Our target is Cmr5, a bacterial protein of the CRISPR type III-B/RAMP module.

Target sequence: MNKIKTLNQERASFVLSKIEEVKTKGKKYQEKFKTNAKRLSSLIISNGLLPTLAFLKSSSDRKPVYDVLDEWLKNKRFCQNDALAELLNSDAVKLRLVTMEALEFANWLKRIVEVEMEK

Starting nanobody, numbered sequentially along its chain: QVQLVESGGGLVQAGGSLRLSCAASGFTVGDNLMHWYRQAPGKEREWVAAITPGDGVTHYADSVKGRFTISRDNAKNTVYLQMNSLKPEDTAVYYCNVQIVTPAMDIYKYWGQGTQVTVSA

Predicted starting complex, target first:
């Protein structure tokens, strides 16, 4: 039986993989990603998850951060479909649970962006 | 203690295929983030593909998407890179990489010594 990694180890590993992909893009793309990724946690805390998802999805500059979070939520089966669309139709219990996960993920995203993308 | 040994490189004509292997010891490939990188002469090392621990989510650089497939065999503790529709610009030394995230949240990165892939026109 294989050992099971903690959810924090999985969050960190997923983010590390996405950061390598982001590093293959142009410098302007990387700077926009870095800026928005580092803001994600505070945006969720200040405005809630749903307004944050809408804000991220509405701009090509912010969409890559939406896509990273959306992929994570699907991968871990917090959502089956597009996060914004699904959570707009969910009950308060699910929305709260997914918000808690999004915050944990956002903290790892910020930490790893700071280690891997800042010079 | 951690070792990564790449194999399967060689000379192949454009349009051909190769499968690279990365035999790992000192850690379990299924529990850790595994990458392939490559480095062409005179170029910086570039990321090619990743497979995540557990669920095995795969990600690819745009330059190889649709042509290369990363996979693993946990029973053999081995990671693979299936390379199809090879082009001369795929010529590089290919490196296997592991990134180990500890329970204390430290991140350790280890590299193999690489395997040469040469794609002739």

Every structure and binding effect here is inferred by computation, not observed in an experiment.

We begin with P53V in the binder's CDR2, which is predicted to strengthen binding. Proline rests against the target's S13; valine keeps that contact and adds a backbone hydrogen bond, perhaps because its backbone is free of proline's ring. The binder's T52 now reaches S13 too, and its V57 meets F14, while its D31, V101 and M105 give up contacts with K5, Q9 and N8. This becomes the current lead.

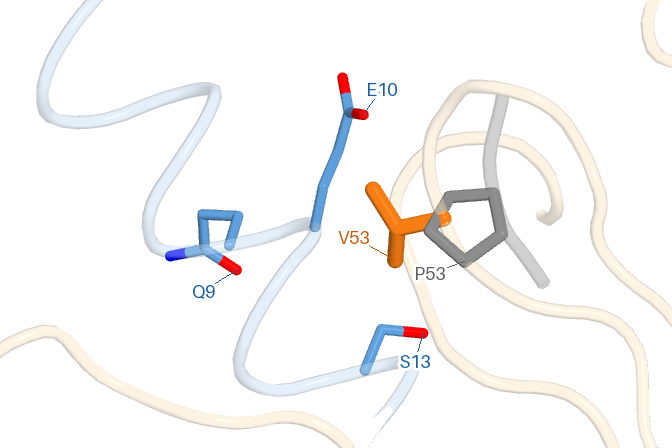
P53V beside Q9, E10 and S13, with the old side chain gray, the new one orange and target residues blue. The close-ups each come from a single predicted structure, whose polar contacts are dashed; the text goes by what most predictions agree on, which may be fewer bonds.

Round two pairs V53M with I107D in CDR3, and it underperforms badly in silico. No reliable bound structure emerges. Methionine may be too long for valine's place against the target's S13, and aspartate puts a negative charge where isoleucine touches L16 and the acidic E116. Either could be responsible.

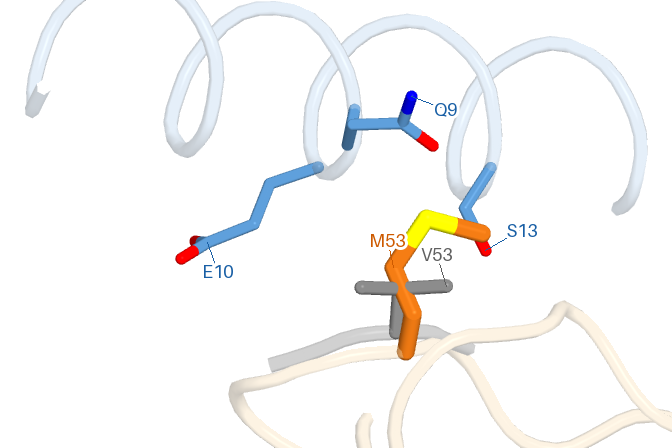
V53M, overlaid on the earlier pose, near the target's Q9, E10 and S13.

Next come G54H and H59W, both in CDR2, and predicted binding weakens sharply. The model cannot place this binder with confidence. G54 only grazes the target's E10, but H59 lies against F14 and K18 and hydrogen-bonds to S17 and E71. Tryptophan probably cannot reproduce that arrangement, though replacing glycine could also disturb the loop.

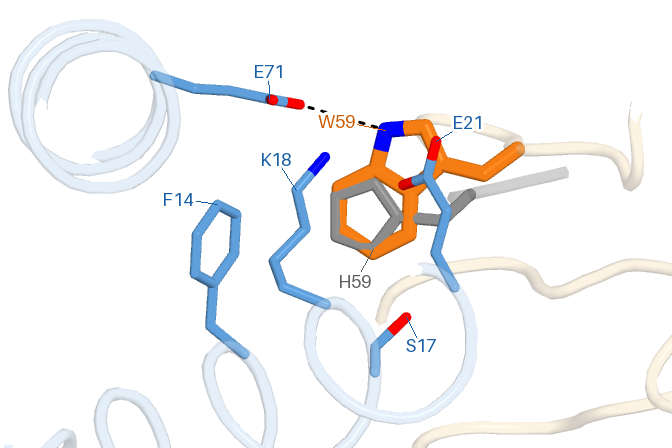
H59W among the target's F14, S17, K18, E21 and E71.

Round four combines L33H in CDR1 with I107R and heavily underperforms the current lead in silico. Both original side chains touch the target's L16, and L33 also meets S17. Arginine might in principle pair with the target's E116, but no dependable complex appears. Surrounding a leucine with two polar replacements may be the trouble.

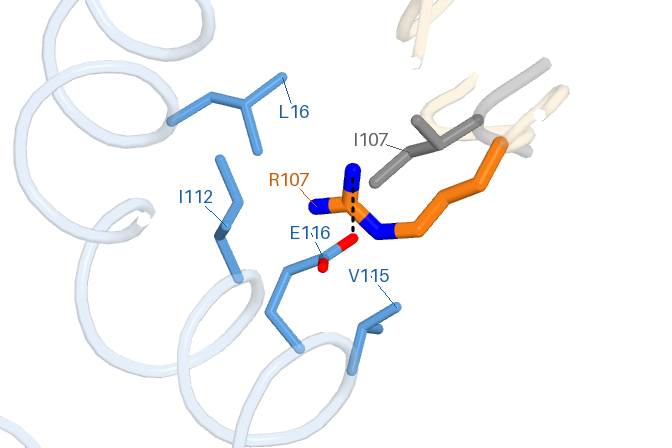
I107R near the target's L16, I112, V115 and E116.

Now take Q99M with K109N in CDR3, a pair predicted to weaken binding greatly. The binding position becomes uncertain. Q99 only brushes the target's L16 and E20, whereas K109 forms a salt bridge with E116, despite sitting near the positive K23. Neutral asparagine cannot supply that bridge, so I suspect it, although the two changes are not separated.

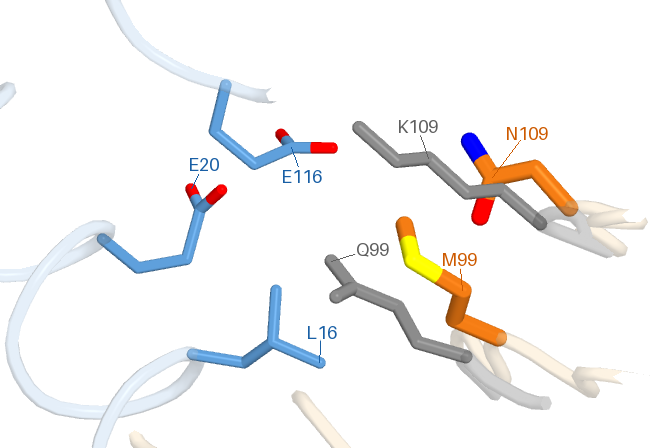
Q99M and K109N, overlaid on the earlier pose, with the target's L16, E20 and E116.

In round six, D55G and H59Y together underperform by a wide margin in silico. Glycine removes a charge that sits near the target's acidic E10, but also the salt bridge to K76. Tyrosine stays aromatic, yet places its polar group differently from the histidine that bonds to S17 and E71. With no trustworthy pose, we cannot divide the blame.

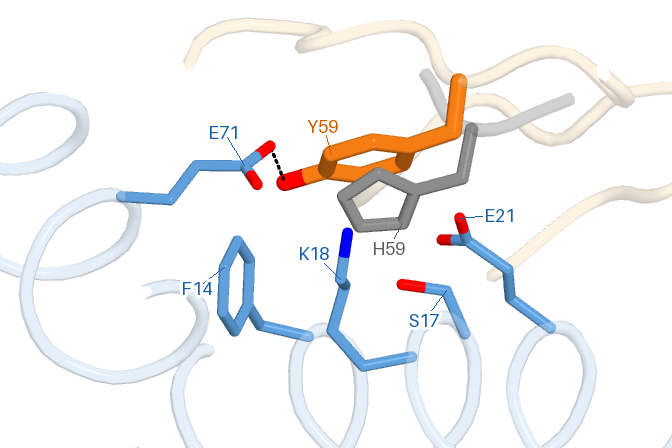
H59Y with the target's F14, S17, K18, E21 and E71.

With L33V and H59D, the prediction is for much weaker binding. Again the complex is poorly defined. Valine shortens the binder's reach toward the target's L16 and S17, while aspartate loses the ring against F14 and would bring negative charge toward E71. Three replacements of H59 have now fared poorly, though each came with another change.

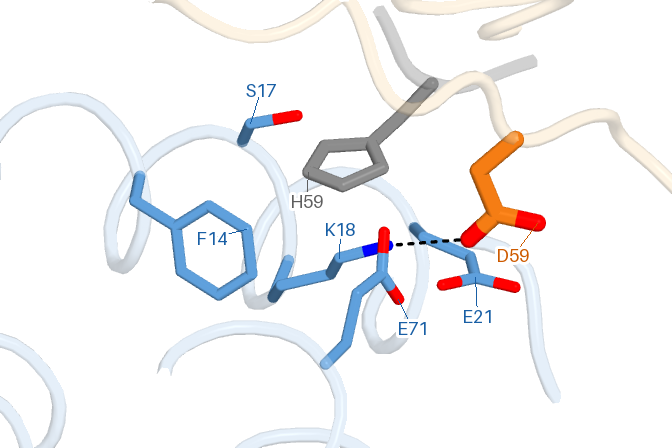
H59D alongside the target's F14, S17, K18, E21 and E71.

Round eight makes one change in CDR3, M105E, and it underperforms in silico. Methionine lies against the target's W108 and R111. Glutamate keeps W108, gains a salt bridge and a backbone hydrogen bond with R111, and hydrogen-bonds to N8. But over in CDR2, the binder's D55 loses K76, and its V57 loses F14 and N75. Attractive local gains seem to come at the expense of another loop.

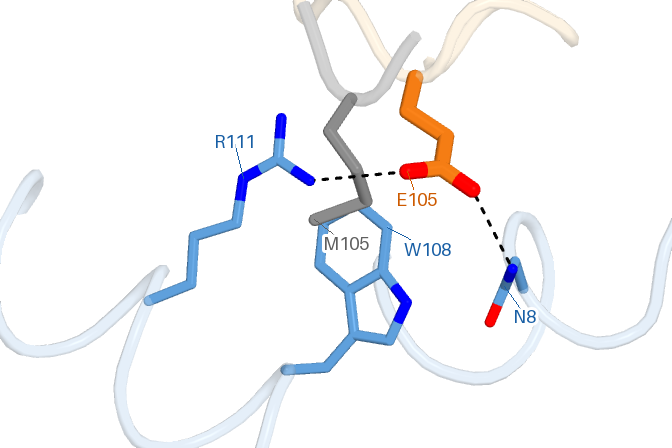
M105E, with the old binder overlaid on the new pose, beside the target's N8, W108 and R111.

Then we have V57I in CDR2 and P103R in CDR3, which together outperform the current lead in silico. Isoleucine touches the same target residues as valine, F14 and N75, and its extra carbon may fill that space better. Neither proline nor arginine at 103 makes a lasting contact. The contacts don't reveal which change helps, and we carry both forward.

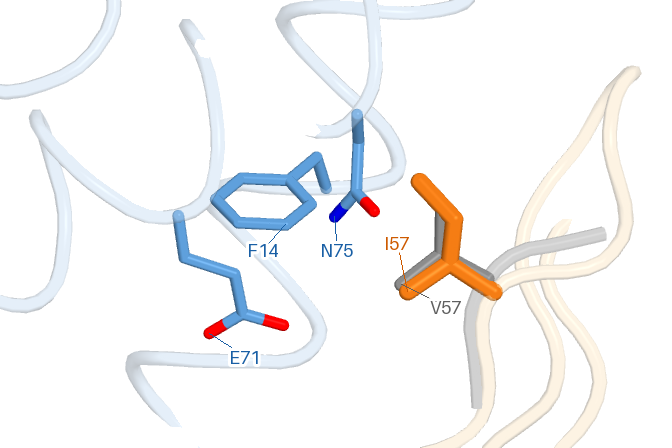
V57I near the target's F14, E71 and N75.

Round ten, Q99T, is predicted to strengthen binding. Glutamine skims the target's L16 and E20; the shorter threonine skims only L16. Meanwhile the binder's I107 trades L16 for V115, and its L33 loses S17. A compact side chain may let CDR3 settle differently, but the contacts give no clear explanation. T99 joins the current lead.

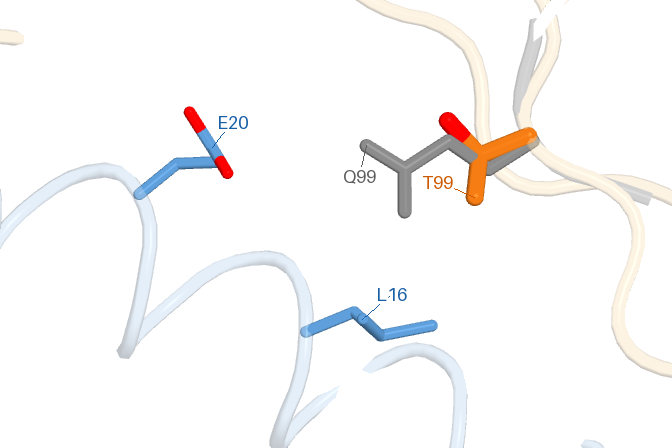
Q99T beside the target's L16 and E20.

What about K109L? It is predicted to weaken binding severely, leaving no convincing pose. Leucine would relieve any repulsion from the target's K23, but cannot form the salt bridge with E116. Because this change comes alone, it is firmer evidence that the lysine matters, probably through its charge.

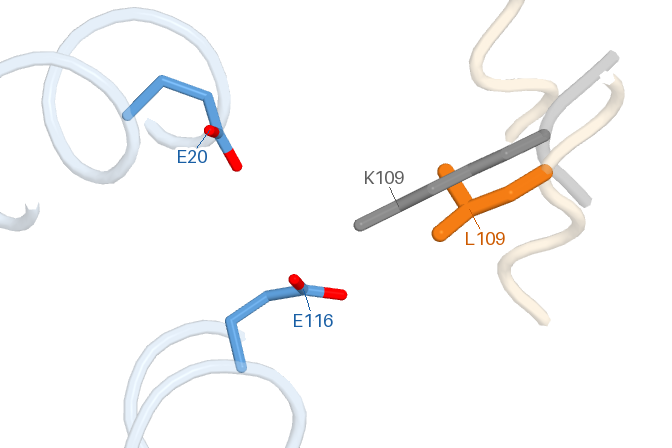
K109L near the target's E20 and E116.

In round twelve, A50L in CDR2 drastically underperforms in silico. Alanine makes only glancing contact with the target's S17, and with leucine the binder finds no assured placement. A light contact need not mean spare room: the bigger side chain probably crowds the target's helix.

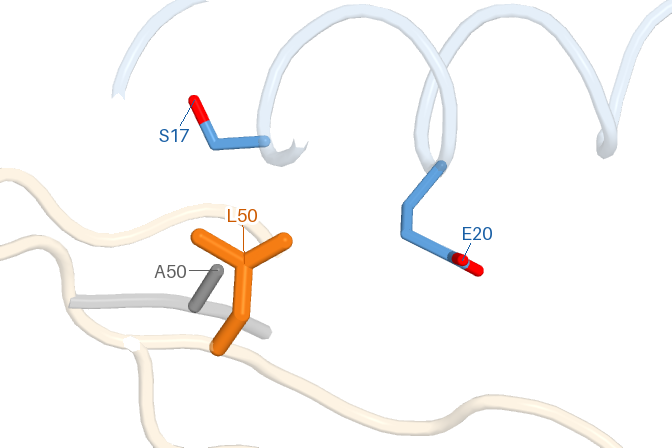
A50L next to the target's S17 and E20.

Round thirteen restores the original proline with V53P, and the modelled binding is far weaker. Valine's packing and backbone hydrogen bond with the target's S13 vanish, and the binder adopts a different pose in which proline has no steady partner. Proline did touch S13 in the starting design, so its cost may depend on the changes made since.

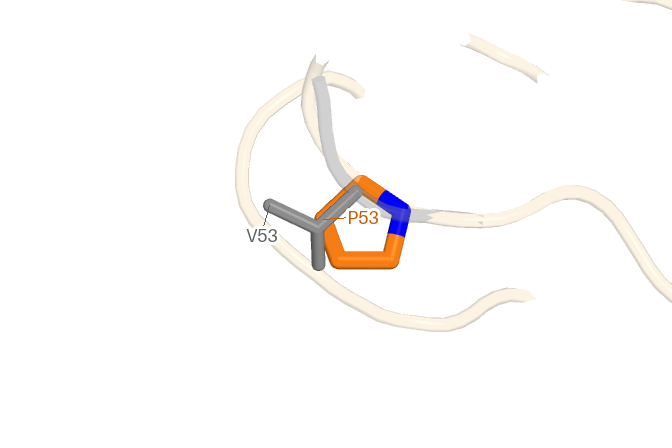
V53P, with the old binder overlaid on the new pose and no target residue close enough to show.

Combining G54Q with I57V also underperforms heavily in silico. The binder docks differently: glutamine brushes the target's K5 and S13 where glycine brushed E10, and position 57 loses F14 and N75. Valine made both contacts in earlier designs, so I lean toward the loss of a small, flexible glycine as the cause, without being able to isolate it.

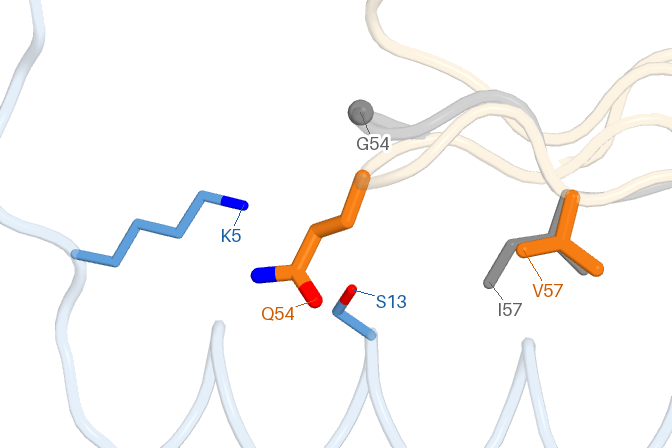
I57V and G54Q, with the old binder overlaid on the new pose, and the target's K5 and S13.

For T52W in CDR2, the prediction is a steep weakening of binding. Threonine sits against the target's S13, and the tryptophan variant yields no credible complex. A double ring is probably too bulky where the loop runs so close to the helix.

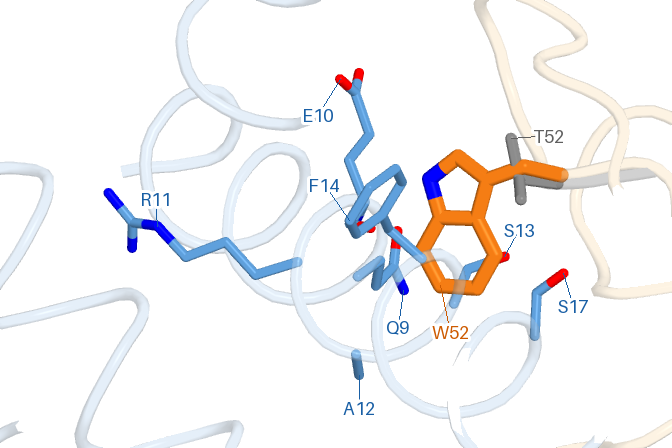
T52W, overlaid on the earlier pose, with target residues Q9 through F14 and S17.

Round sixteen brings H35R in CDR1 together with D55E, and it greatly underperforms the current lead in silico. Histidine rests on the target's E20; arginine forms salt bridges with E20 and E116, though it approaches the positive K23. Glutamate at 55 loses aspartate's bridge to K76. The binder shifts, its framework Y37 loses a hydrogen bond to E20, and its W47 leaves E20 and E21. Some new packing appears, but apparently does not compensate.

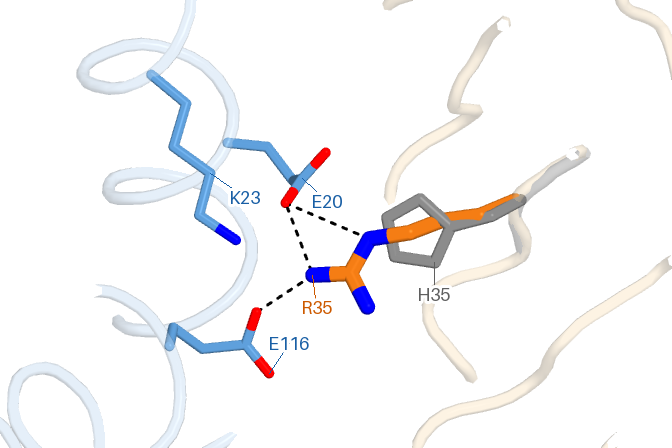
H35R, with the old binder overlaid on the new pose, near the target's E20, K23 and E116.

The best design overall is therefore the one from round ten, carrying P53V, V57I, Q99T and P103R. It far outperforms the starting nanobody in silico, with a confidently predicted interface.

Its sequence: QVQLVESGGGLVQAGGSLRLSCAASGFTVGDNLMHWYRQAPGKEREWVAAITVGDGITHYADSVKGRFTISRDNAKNTVYLQMNSLKPEDTAVYYCNVTIVTRAMDIYKYWGQGTQVTVSA

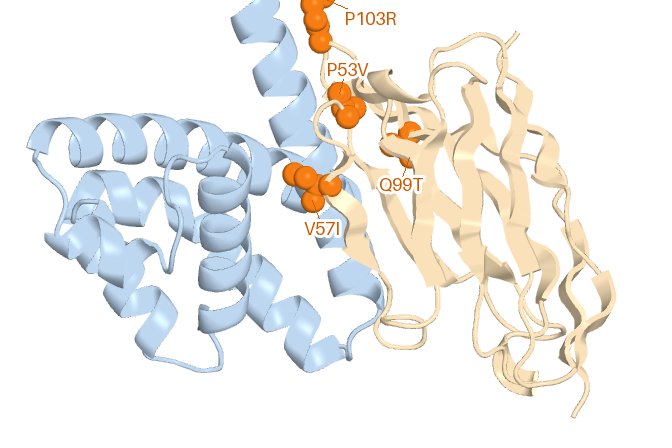
The final complex, with the target pale blue, the binder pale orange and the changed side chains as orange spheres.

So what does Cmr5 want from a binder? The predictions favor a close-fitting CDR2: threonine at 52 and valine at 53 against the target's S13, with small residues at 50 and probably 54. They favor isoleucine at 57 against F14 and N75, and histidine at 59 bonding to S17 and E71, though both were varied only alongside other changes.

In the binder's CDR3, they favor a compact threonine at 99, methionine at 105 against W108 and R111, and a lysine at 109 paired with E116. Hydrophobic L33 and I107 meet the target's L16 and V115. The preferred model also keeps the binder's H35, Y37 and W47 around E20, and salt bridges from its D55, D62 and K65 to the target's K76, K25 and E21.

The predictions argue against bulk at 50 or 52, proline at 53 and a neutral residue at 109. And be wary of a new salt bridge if the rest of the binder loses its established contacts along the way.